Editing a nanobody against an alpha-1,2-fucosyltransferase

A tryptophan stands out on one helix of our target, the alpha-1,2-fucosyltransferase of Phocaeicola vulgatus. Its broad ring offers a surface to pack against, and its ring NH can donate a hydrogen bond. Our binder is a nanobody, with binding loops CDR1, CDR2 and CDR3. All structures and changes in binding here are computed predictions, not measurements.

Target sequence: MSEKNQSLLKDIQNSNSVGVHIRRGDYMTKQNLVIFGNICTQKYYHDAIRIITEKVNDAVFYVFSDDISWVQTHLDIPNAVYVNWNTGESSIYDMYLMSSCKYNIIANSTFSYWAARLNKKTNMVIYPSKWYNTFTPDIFPESWCGI

Starting nanobody: QVQLQESGGGLVAAGGSLRLSCAASGNTLLIEAMGWYRQAPGKERELVASILEFGLPNYADSVKGRFTISRDNAKNTVYLAMASLKPEDTAVYYCAAALGFGLGGLGTKEEEYDYWGQGTQVTVSS

Predicted starting complex, target first:
Amino acid sequence: MSEKNQSLLKDIQNSNSVGVHIRRGDYMTKQNLVIFGNICTQKYYHDAIRIITEKVNDAVFYVFSDDISWVQTHLDIPNAVYVNWNTGESSIYDMYLMSSCKYNIIANSTFSYWAARLNKKTNMVIYPSKWYNTFTPDIFPESWCGI
Amino acid sequence: QVQLQESGGGLVAAGGSLRLSCAASGNTLLIEAMGWYRQAPGKERELVASILEFGLPNYADSVKGRFTISRDNAKNTVYLAMASLKPEDTAVYYCAAALGFGLGGLGTKEEEYDYWGQGTQVTVSS
């Protein structure tokens, strides 16, 4: 794991860290919008962030996304740290960093679902109460917060 | 690294049935989609069926109502039950798996599948 990722891990461990995952690239294709689209909306992230900021003083939001530019222009995320250097095969480090946060806001995505599921010390996981547009599988622990 | 092992292919008379299995091994946690593709001689490889990690299936129009894809996550195995087989179903059937690395694809398109099996021959005699 690179020095940059090791330094970020220390910051995550020493803060009221919130891992936020936004998946946009391939979800924005016409076919994938039918299955996955319009679930993790701007409203979803705004509501999730508000829940966290109302409960957690000095939260630091670590943002993981395949479209950081879109996130920076369309979502108002306070105290944001954009993790934009783990690409390709290094994406596994994003999963590890997300699983080390004290709070998780996940997308309807396998990646962030398992990052949160493997997070042994999470204080809260916020997930979209819809998963596929056609049905929602029974995969969420009762302790997680569906919105 | 994921390894895929197909089984269940063979020769069957038209109207018959076969059940293909594909067992995944290795680093399987992030498999977001598994699917079956087929390639007949002289043709491009085409989707037969796919299934997302949590059970959402998809079928090619040519096999709807005849083929059923299912998944056993405890065994990391996907199955293709093929009924009412026709000579035009004759092909090599390939199992494929798509990983959902955080910023990656969903495995709904062929180019998004990261791992492929060796293939199993299905021959439907008239």

Numbering runs sequentially along each chain and follows no antibody scheme. Edited residues always belong to the binder, and the residues they touch belong to the target. Each step is compared with the incumbent, the best design so far.

1. Q: In CDR2, glutamate 53 to glutamine changes a residue hydrogen-bonded to Thr110 and Trp114. In CDR3, threonine 108 to phenylalanine changes one that grazes Gln31 and Asn32. Is predicted binding gained or reduced? A: Gained, and both edits carry forward. Gln53 packs on Thr110 and Trp114, keeping the bond to the tryptophan, while Phe108 covers Gln31, Asn32 and Ile35. The added packing may outweigh the lost salt bridge between the binder's Glu32 and Arg23.

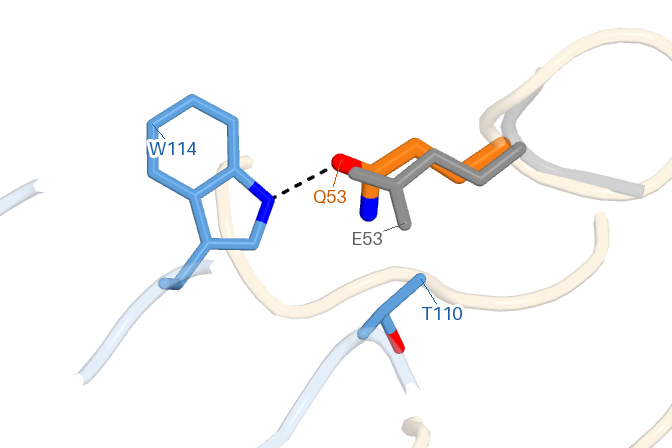
Glutamate 53 to glutamine beside Thr110 and Trp114, with the old side chain gray, the new one orange and target residues blue. Only one of the repeated predictions is pictured each time, with dashes for its possible hydrogen bonds; the text goes by what most predictions agree on, which may be fewer bonds.

2. Q: Consider leucine 30 to tyrosine in CDR1, leucine 56 to phenylalanine in CDR2 and glycine 102 to asparagine in CDR3. Leu30 rests on Met95, Leu56 on Ile35, Tyr132 and Phe135, and Gly102 brushes Ser91 and Phe111. Would predicted binding suffer? A: Yes, severely, so the incumbent stays. The variant cannot be placed reliably on the target, leaving no contacts to explain the loss.

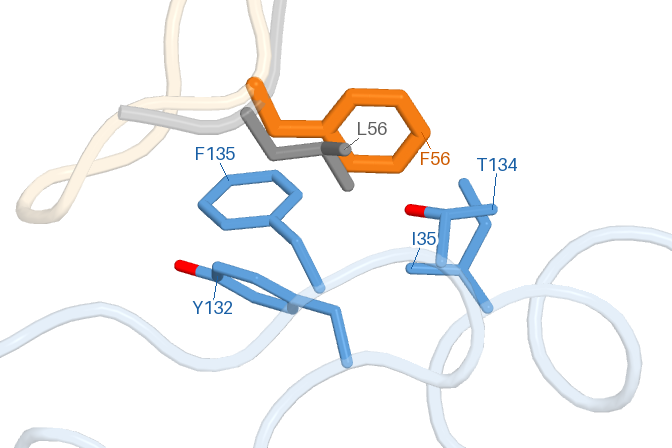
Leucine 56 to phenylalanine, with Ile35, Tyr132, Thr134 and Phe135.

3. Q: Take glutamate 32 to leucine in CDR1 and phenylalanine 54 to methionine in CDR2. Glu32 hydrogen-bonds to Thr110, while Phe54 lies against Thr110, Tyr113, Trp131, Tyr132, Pro137 and Ile139. Is the variant predicted to bind more tightly or more loosely? A: Far more loosely, and it is dropped. No dependable binding position emerges. Leucine's side chain cannot hydrogen-bond, and flexible methionine may fill an aromatic pocket poorly, so either edit could be responsible.

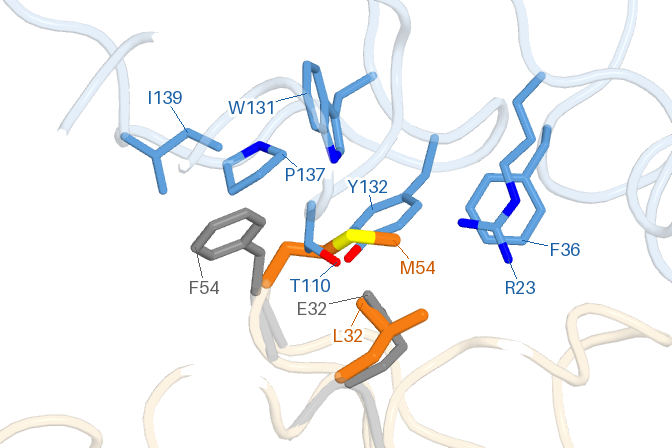
Phenylalanine 54 to methionine and glutamate 32 to leucine near Arg23, Thr110 and Tyr132, with the variant laid onto the earlier pose.

4. Q: Next come leucine 30 to glycine, leucine 56 to isoleucine and, in CDR3, glycine 104 to tyrosine. The leucines still touch Met95 and the Ile35, Tyr132 and Phe135 patch, respectively, and Gly104 skims Arg23 and Asp26. Do these edits reduce the predicted hold? A: Yes, greatly, and none is kept. The modelled complex is too uncertain to read. Stripping a side chain from 30 or crowding 104 could each plausibly hurt.

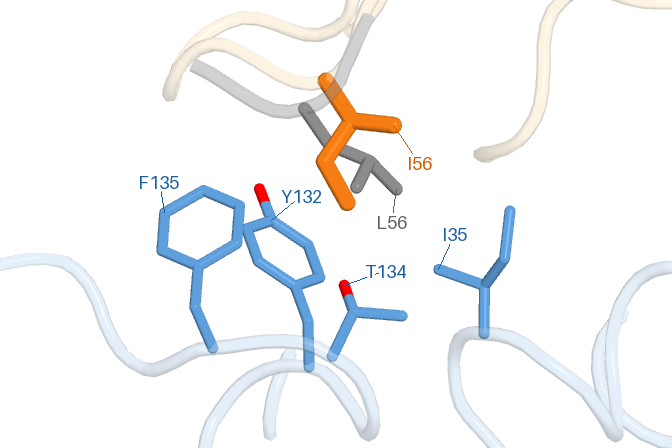
Leucine 56 to isoleucine, with Ile35, Tyr132, Thr134 and Phe135.

5. Q: Leu29 in CDR1 leans on Trp114, and Leu56 on Ile35, Tyr132 and Phe135. Do leucine 29 to isoleucine and leucine 56 to histidine favour binding or disfavour it? A: They favour it in the prediction, and both join the incumbent. Ile29 stays on Trp114. His56 packs on Ile35, Tyr132 and Thr134 and hydrogen-bonds to the threonine, while the binder's Phe54 gains a backbone bond to Tyr132. A ring with polar atoms may suit this partly polar patch, though the edits are not tested separately.

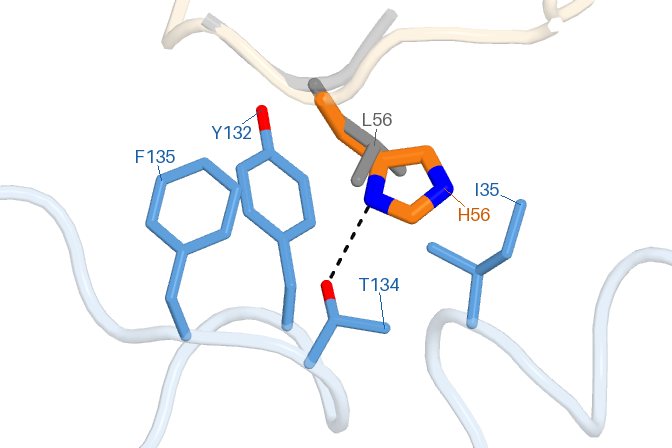
Leucine 56 to histidine, with Ile35, Tyr132, Thr134 and Phe135.

6. Q: Suppose CDR3 carries glycine 102 to arginine, glycine 105 to proline and leucine 106 to phenylalanine. Gly102 grazes Arg23 and Phe111, Gly105 has no lasting partner, and Leu106 packs on Tyr27, Asn32 and Phe36. Would we expect a poorer binder? A: No, a better one, and all three edits stay. The pose shifts: Pro105 meets Arg23 and Asn32, Phe106 bonds to Asn32 through its backbone, and Arg102 makes only glancing contact. The binder's Leu103 now reaches Phe64 and forms a backbone hydrogen bond with His21. Replacing flexible glycines may steady the loop in this position.

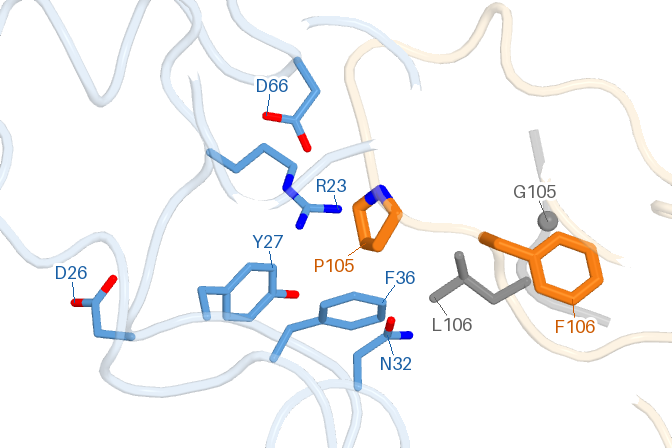
Leucine 106 to phenylalanine and glycine 105 to proline near Arg23, Tyr27, Asn32 and Phe36.

7. Q: Gln53 hydrogen-bonds to Trp114. Leu103 bonds to His21 and nestles among Phe64, Ser65, Asp66 and Phe111, while Gly104 brushes Arg23 and Asp66. Is predicted binding gained or reduced with glutamine 53 to leucine, leucine 103 to asparagine and glycine 104 to tyrosine? A: Sharply reduced, so the incumbent stands. Leu53 packs on Thr110 and Trp114 without the hydrogen bond. Asn103 leaves the pocket and, like Tyr104, scarcely reaches the target. Losing both a polar bond and a hydrophobic anchor is the likely cost.

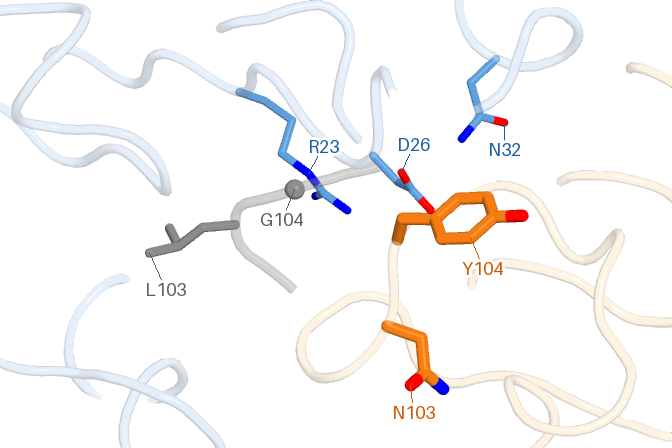
Leucine 103 to asparagine and glycine 104 to tyrosine near Arg23, Asp26 and Asn32, with the old binder laid onto the new pose.

8. Q: Glu32 rests on Thr110, Phe54 fills the pocket around Tyr113 and Tyr132, and His56 bonds to Thr134. If we make glutamate 32 to serine, phenylalanine 54 to methionine and histidine 56 to phenylalanine, would predicted binding suffer? A: Yes, badly, and the edits are discarded. No trustworthy complex is found. Methionine at 54 and phenylalanine at 56 have each appeared in an earlier large loss, which makes them suspects without isolating either.

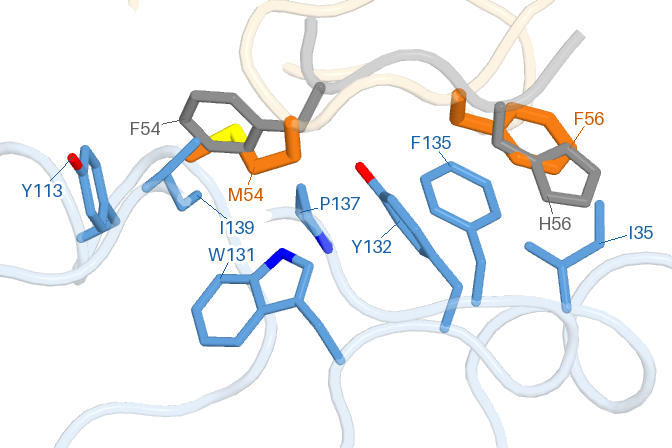
Phenylalanine 54 to methionine and histidine 56 to phenylalanine near Ile35, Tyr113, Tyr132 and Phe135.

9. Q: Leu30 touches Met95, while the binder's Pro57 in CDR2 and Asp114 in CDR3 have no steady partners. With leucine 30 to phenylalanine, proline 57 to alanine and aspartate 114 to asparagine, is predicted binding tighter or looser? A: Tighter, and this becomes the incumbent. Phe30 spans Met95 and Leu118, a hydrophobic surface that plausibly suits the larger ring, although the binder's His56 slips off Thr134 and Phe135. The other two edits make no steady contact, but could help indirectly.

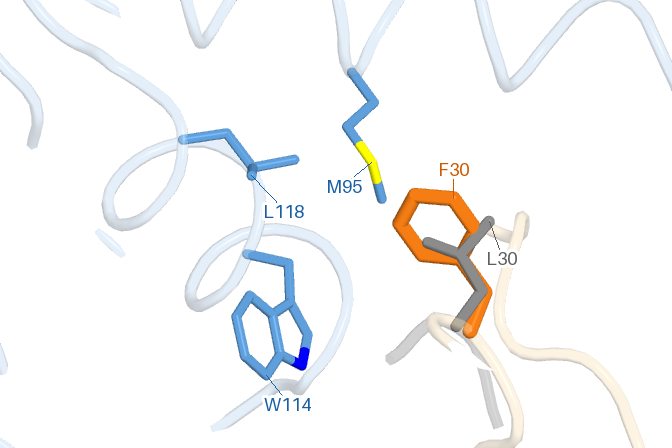
Leucine 30 to phenylalanine, with Met95, Trp114 and Leu118.

10. Q: Leu103 occupies the pocket by Phe64 and Phe111, and Phe108 covers Gln31 and Ile35. Do leucine 103 to tyrosine and phenylalanine 108 to leucine reduce the predicted hold? A: Yes, and neither is kept. The pose moves, leaving Tyr103 with only Asp66 and Leu108 with only Gln31, and the binder's Phe30 loses Met95 and Leu118. Tyrosine may be too large for the pocket, and leucine too short to reach Ile35.

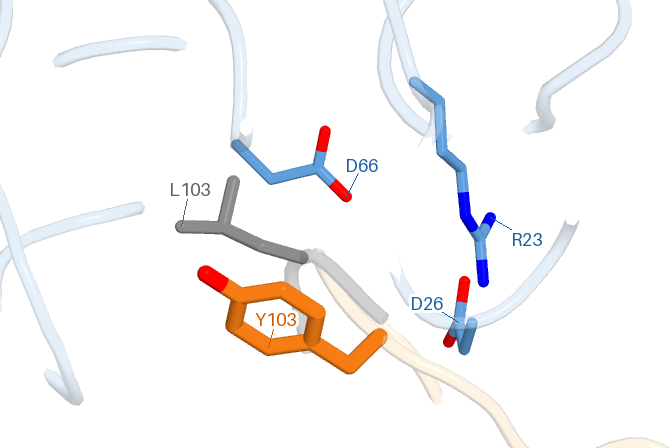
Leucine 103 to tyrosine near Arg23, Asp26 and Asp66, with the old binder laid onto the new pose.

11. Q: Leu52 in CDR2 packs on Phe36 and Tyr132, and Gly100 in CDR3 skims Met95 and Phe111. Do leucine 52 to tryptophan and glycine 100 to phenylalanine favour predicted binding or disfavour it? A: They strongly disfavour it, so the incumbent remains. Trp52 keeps the same partners, and Phe100 presses on Met95, Thr110 and Phe111. Yet the binder's Phe30 loses Leu118, its Phe101 loses Ile92 and its Pro105 loses Asn32. The added bulk may pry neighbouring contacts apart.

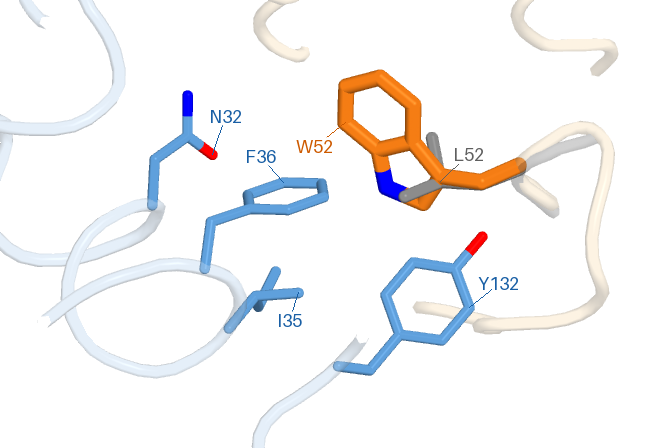
Leucine 52 to tryptophan, with Asn32, Ile35, Phe36 and Tyr132.

12. Q: In CDR3, Phe101 touches Ile92, Gly104 grazes Arg23 and Asp66, and Phe106 has its backbone bond to Asn32. Suppose we make phenylalanine 101 to glycine, glycine 104 to valine and phenylalanine 106 to leucine. Would we expect a poorer binder? A: Yes, a much poorer one, and it is set aside. In a shifted pose, Gly101 makes little contact, Val104 packs on Arg23, Tyr27 and Phe36 and bonds to Asp26, and Leu106 spreads over Gln31, Asn32, Ile35 and Phe36. These gains apparently cannot repay what the binder's Leu103 loses at His21 and Ser65, among other losses.

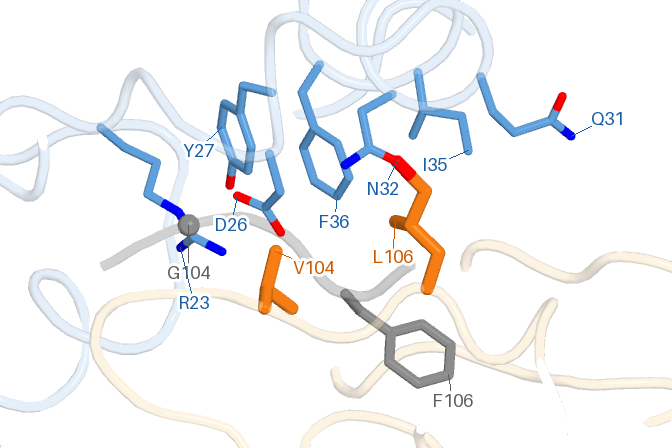
Glycine 104 to valine and phenylalanine 106 to leucine near Arg23, Tyr27, Asn32 and Phe36, with the old binder laid onto the new pose.

13. Q: Gly100 lies lightly against Met95 and Phe111, and Phe108 sits on Gln31 and Ile35. Is predicted binding gained or reduced with glycine 100 to isoleucine and phenylalanine 108 to leucine? A: Greatly reduced, and the incumbent is unchanged. Ile100 packs on Met95 and Thr110, but Leu108 has no steady contact. As in step 11, a side chain at 100 coincides with the binder's Pro105 leaving Asn32, hinting that the loop needs glycine there.

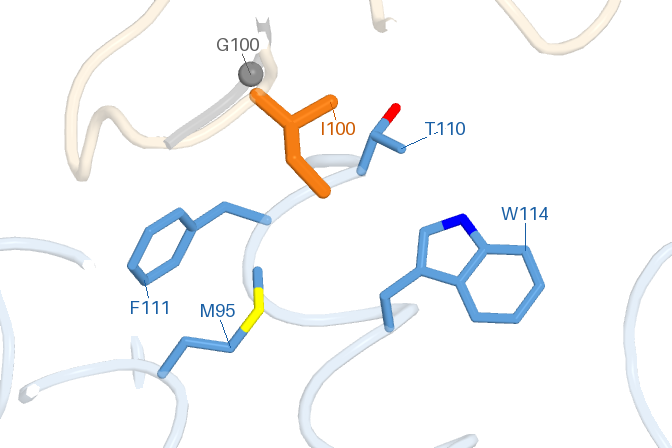
Glycine 100 to isoleucine, with Met95, Thr110, Phe111 and Trp114.

14. Q: Ile29 now only brushes Trp114, Arg102 grazes Phe111, and Leu103 holds its pocket and its bond to His21. If we make isoleucine 29 to leucine, arginine 102 to leucine and leucine 103 to proline, would predicted binding suffer? A: Yes, heavily, so none carries forward. Leu29 packs on Trp114, but Leu102 makes only faint contacts and Pro103 no steady ones. Proline lacks a backbone NH and restricts the loop's shape, which may put the pocket out of reach.

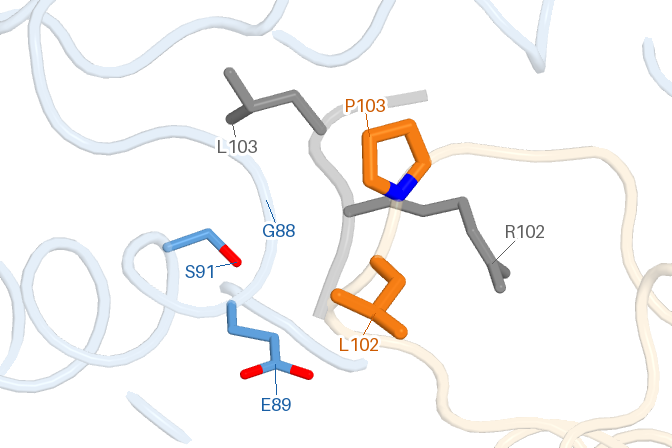
Leucine 103 to proline and arginine 102 to leucine near Gly88, Glu89 and Ser91, with the old binder laid onto the new pose.

15. Q: Gln53 packs on Thr110 and bonds to Trp114, and Phe54 fills the pocket lined by Tyr113, Tyr132, Pro137 and Ile139. With glutamine 53 to phenylalanine and phenylalanine 54 to tryptophan, is predicted binding tighter or looser? A: Far looser, and the incumbent holds. The variant finds no convincing placement. Phenylalanine cannot make glutamine's hydrogen bond, and two enlarged neighbours may overfill the space.

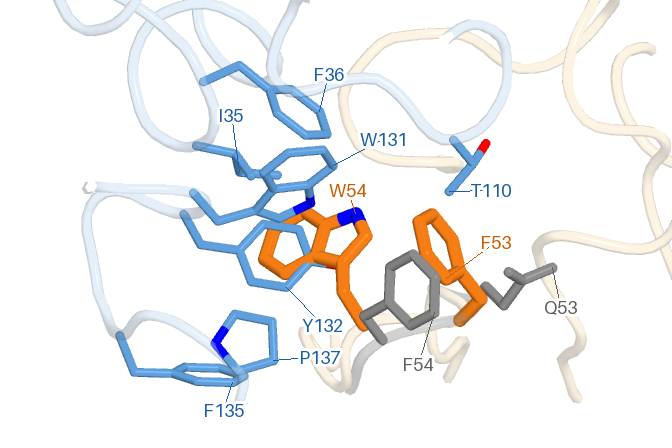
Phenylalanine 54 to tryptophan and glutamine 53 to phenylalanine near Thr110, Trp131 and Tyr132, with the variant laid onto the earlier pose.

The best design is the one from step 9, which combines the edits of steps 1, 5, 6 and 9. Its interface is confidently modelled, and it is predicted to bind far better than the starting nanobody.

Final nanobody: QVQLQESGGGLVAAGGSLRLSCAASGNTIFIEAMGWYRQAPGKERELVASILQFGHANYADSVKGRFTISRDNAKNTVYLAMASLKPEDTAVYYCAAALGFRLGPFGFKEEEYNYWGQGTQVTVSS

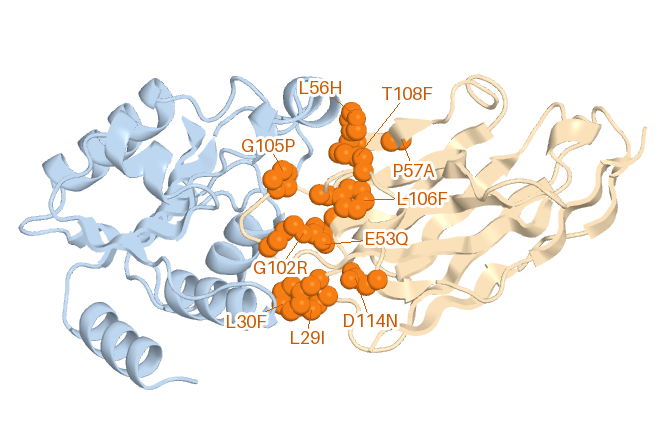
The whole final complex, with the target pale blue, the binder pale orange and side chains that differ from the start shown as orange spheres.

So what does this target want? Since the edits come in groups, each preference is an inference. The predictions favour two hydrophobic anchors on the binder: Phe54 among the target's Tyr113, Trp114, Tyr132, Pro137 and Ile139, and Leu103 against Phe64 and Phe111, with its backbone bonded to His21. Every variant replacing either one fares worse.

Around these anchors, they favour phenylalanine at 30 over Met95 and Leu118, phenylalanine at 108 over Gln31 and Ile35, and leucine at 52 by Phe36 and Tyr132. Position 53 seems to need a side chain that can hydrogen-bond to Trp114, and histidine suits 56 beside Ile35 and Tyr132. In CDR3, Phe101 rests on Ile92, while Pro105 and the backbone of Phe106 hold the loop against Asn32.

The predictions argue against replacing the binder's glycines at 100 and 104, shrinking its ring at 108, or enlarging its anchors. They favour new contacts that leave the existing ones in place.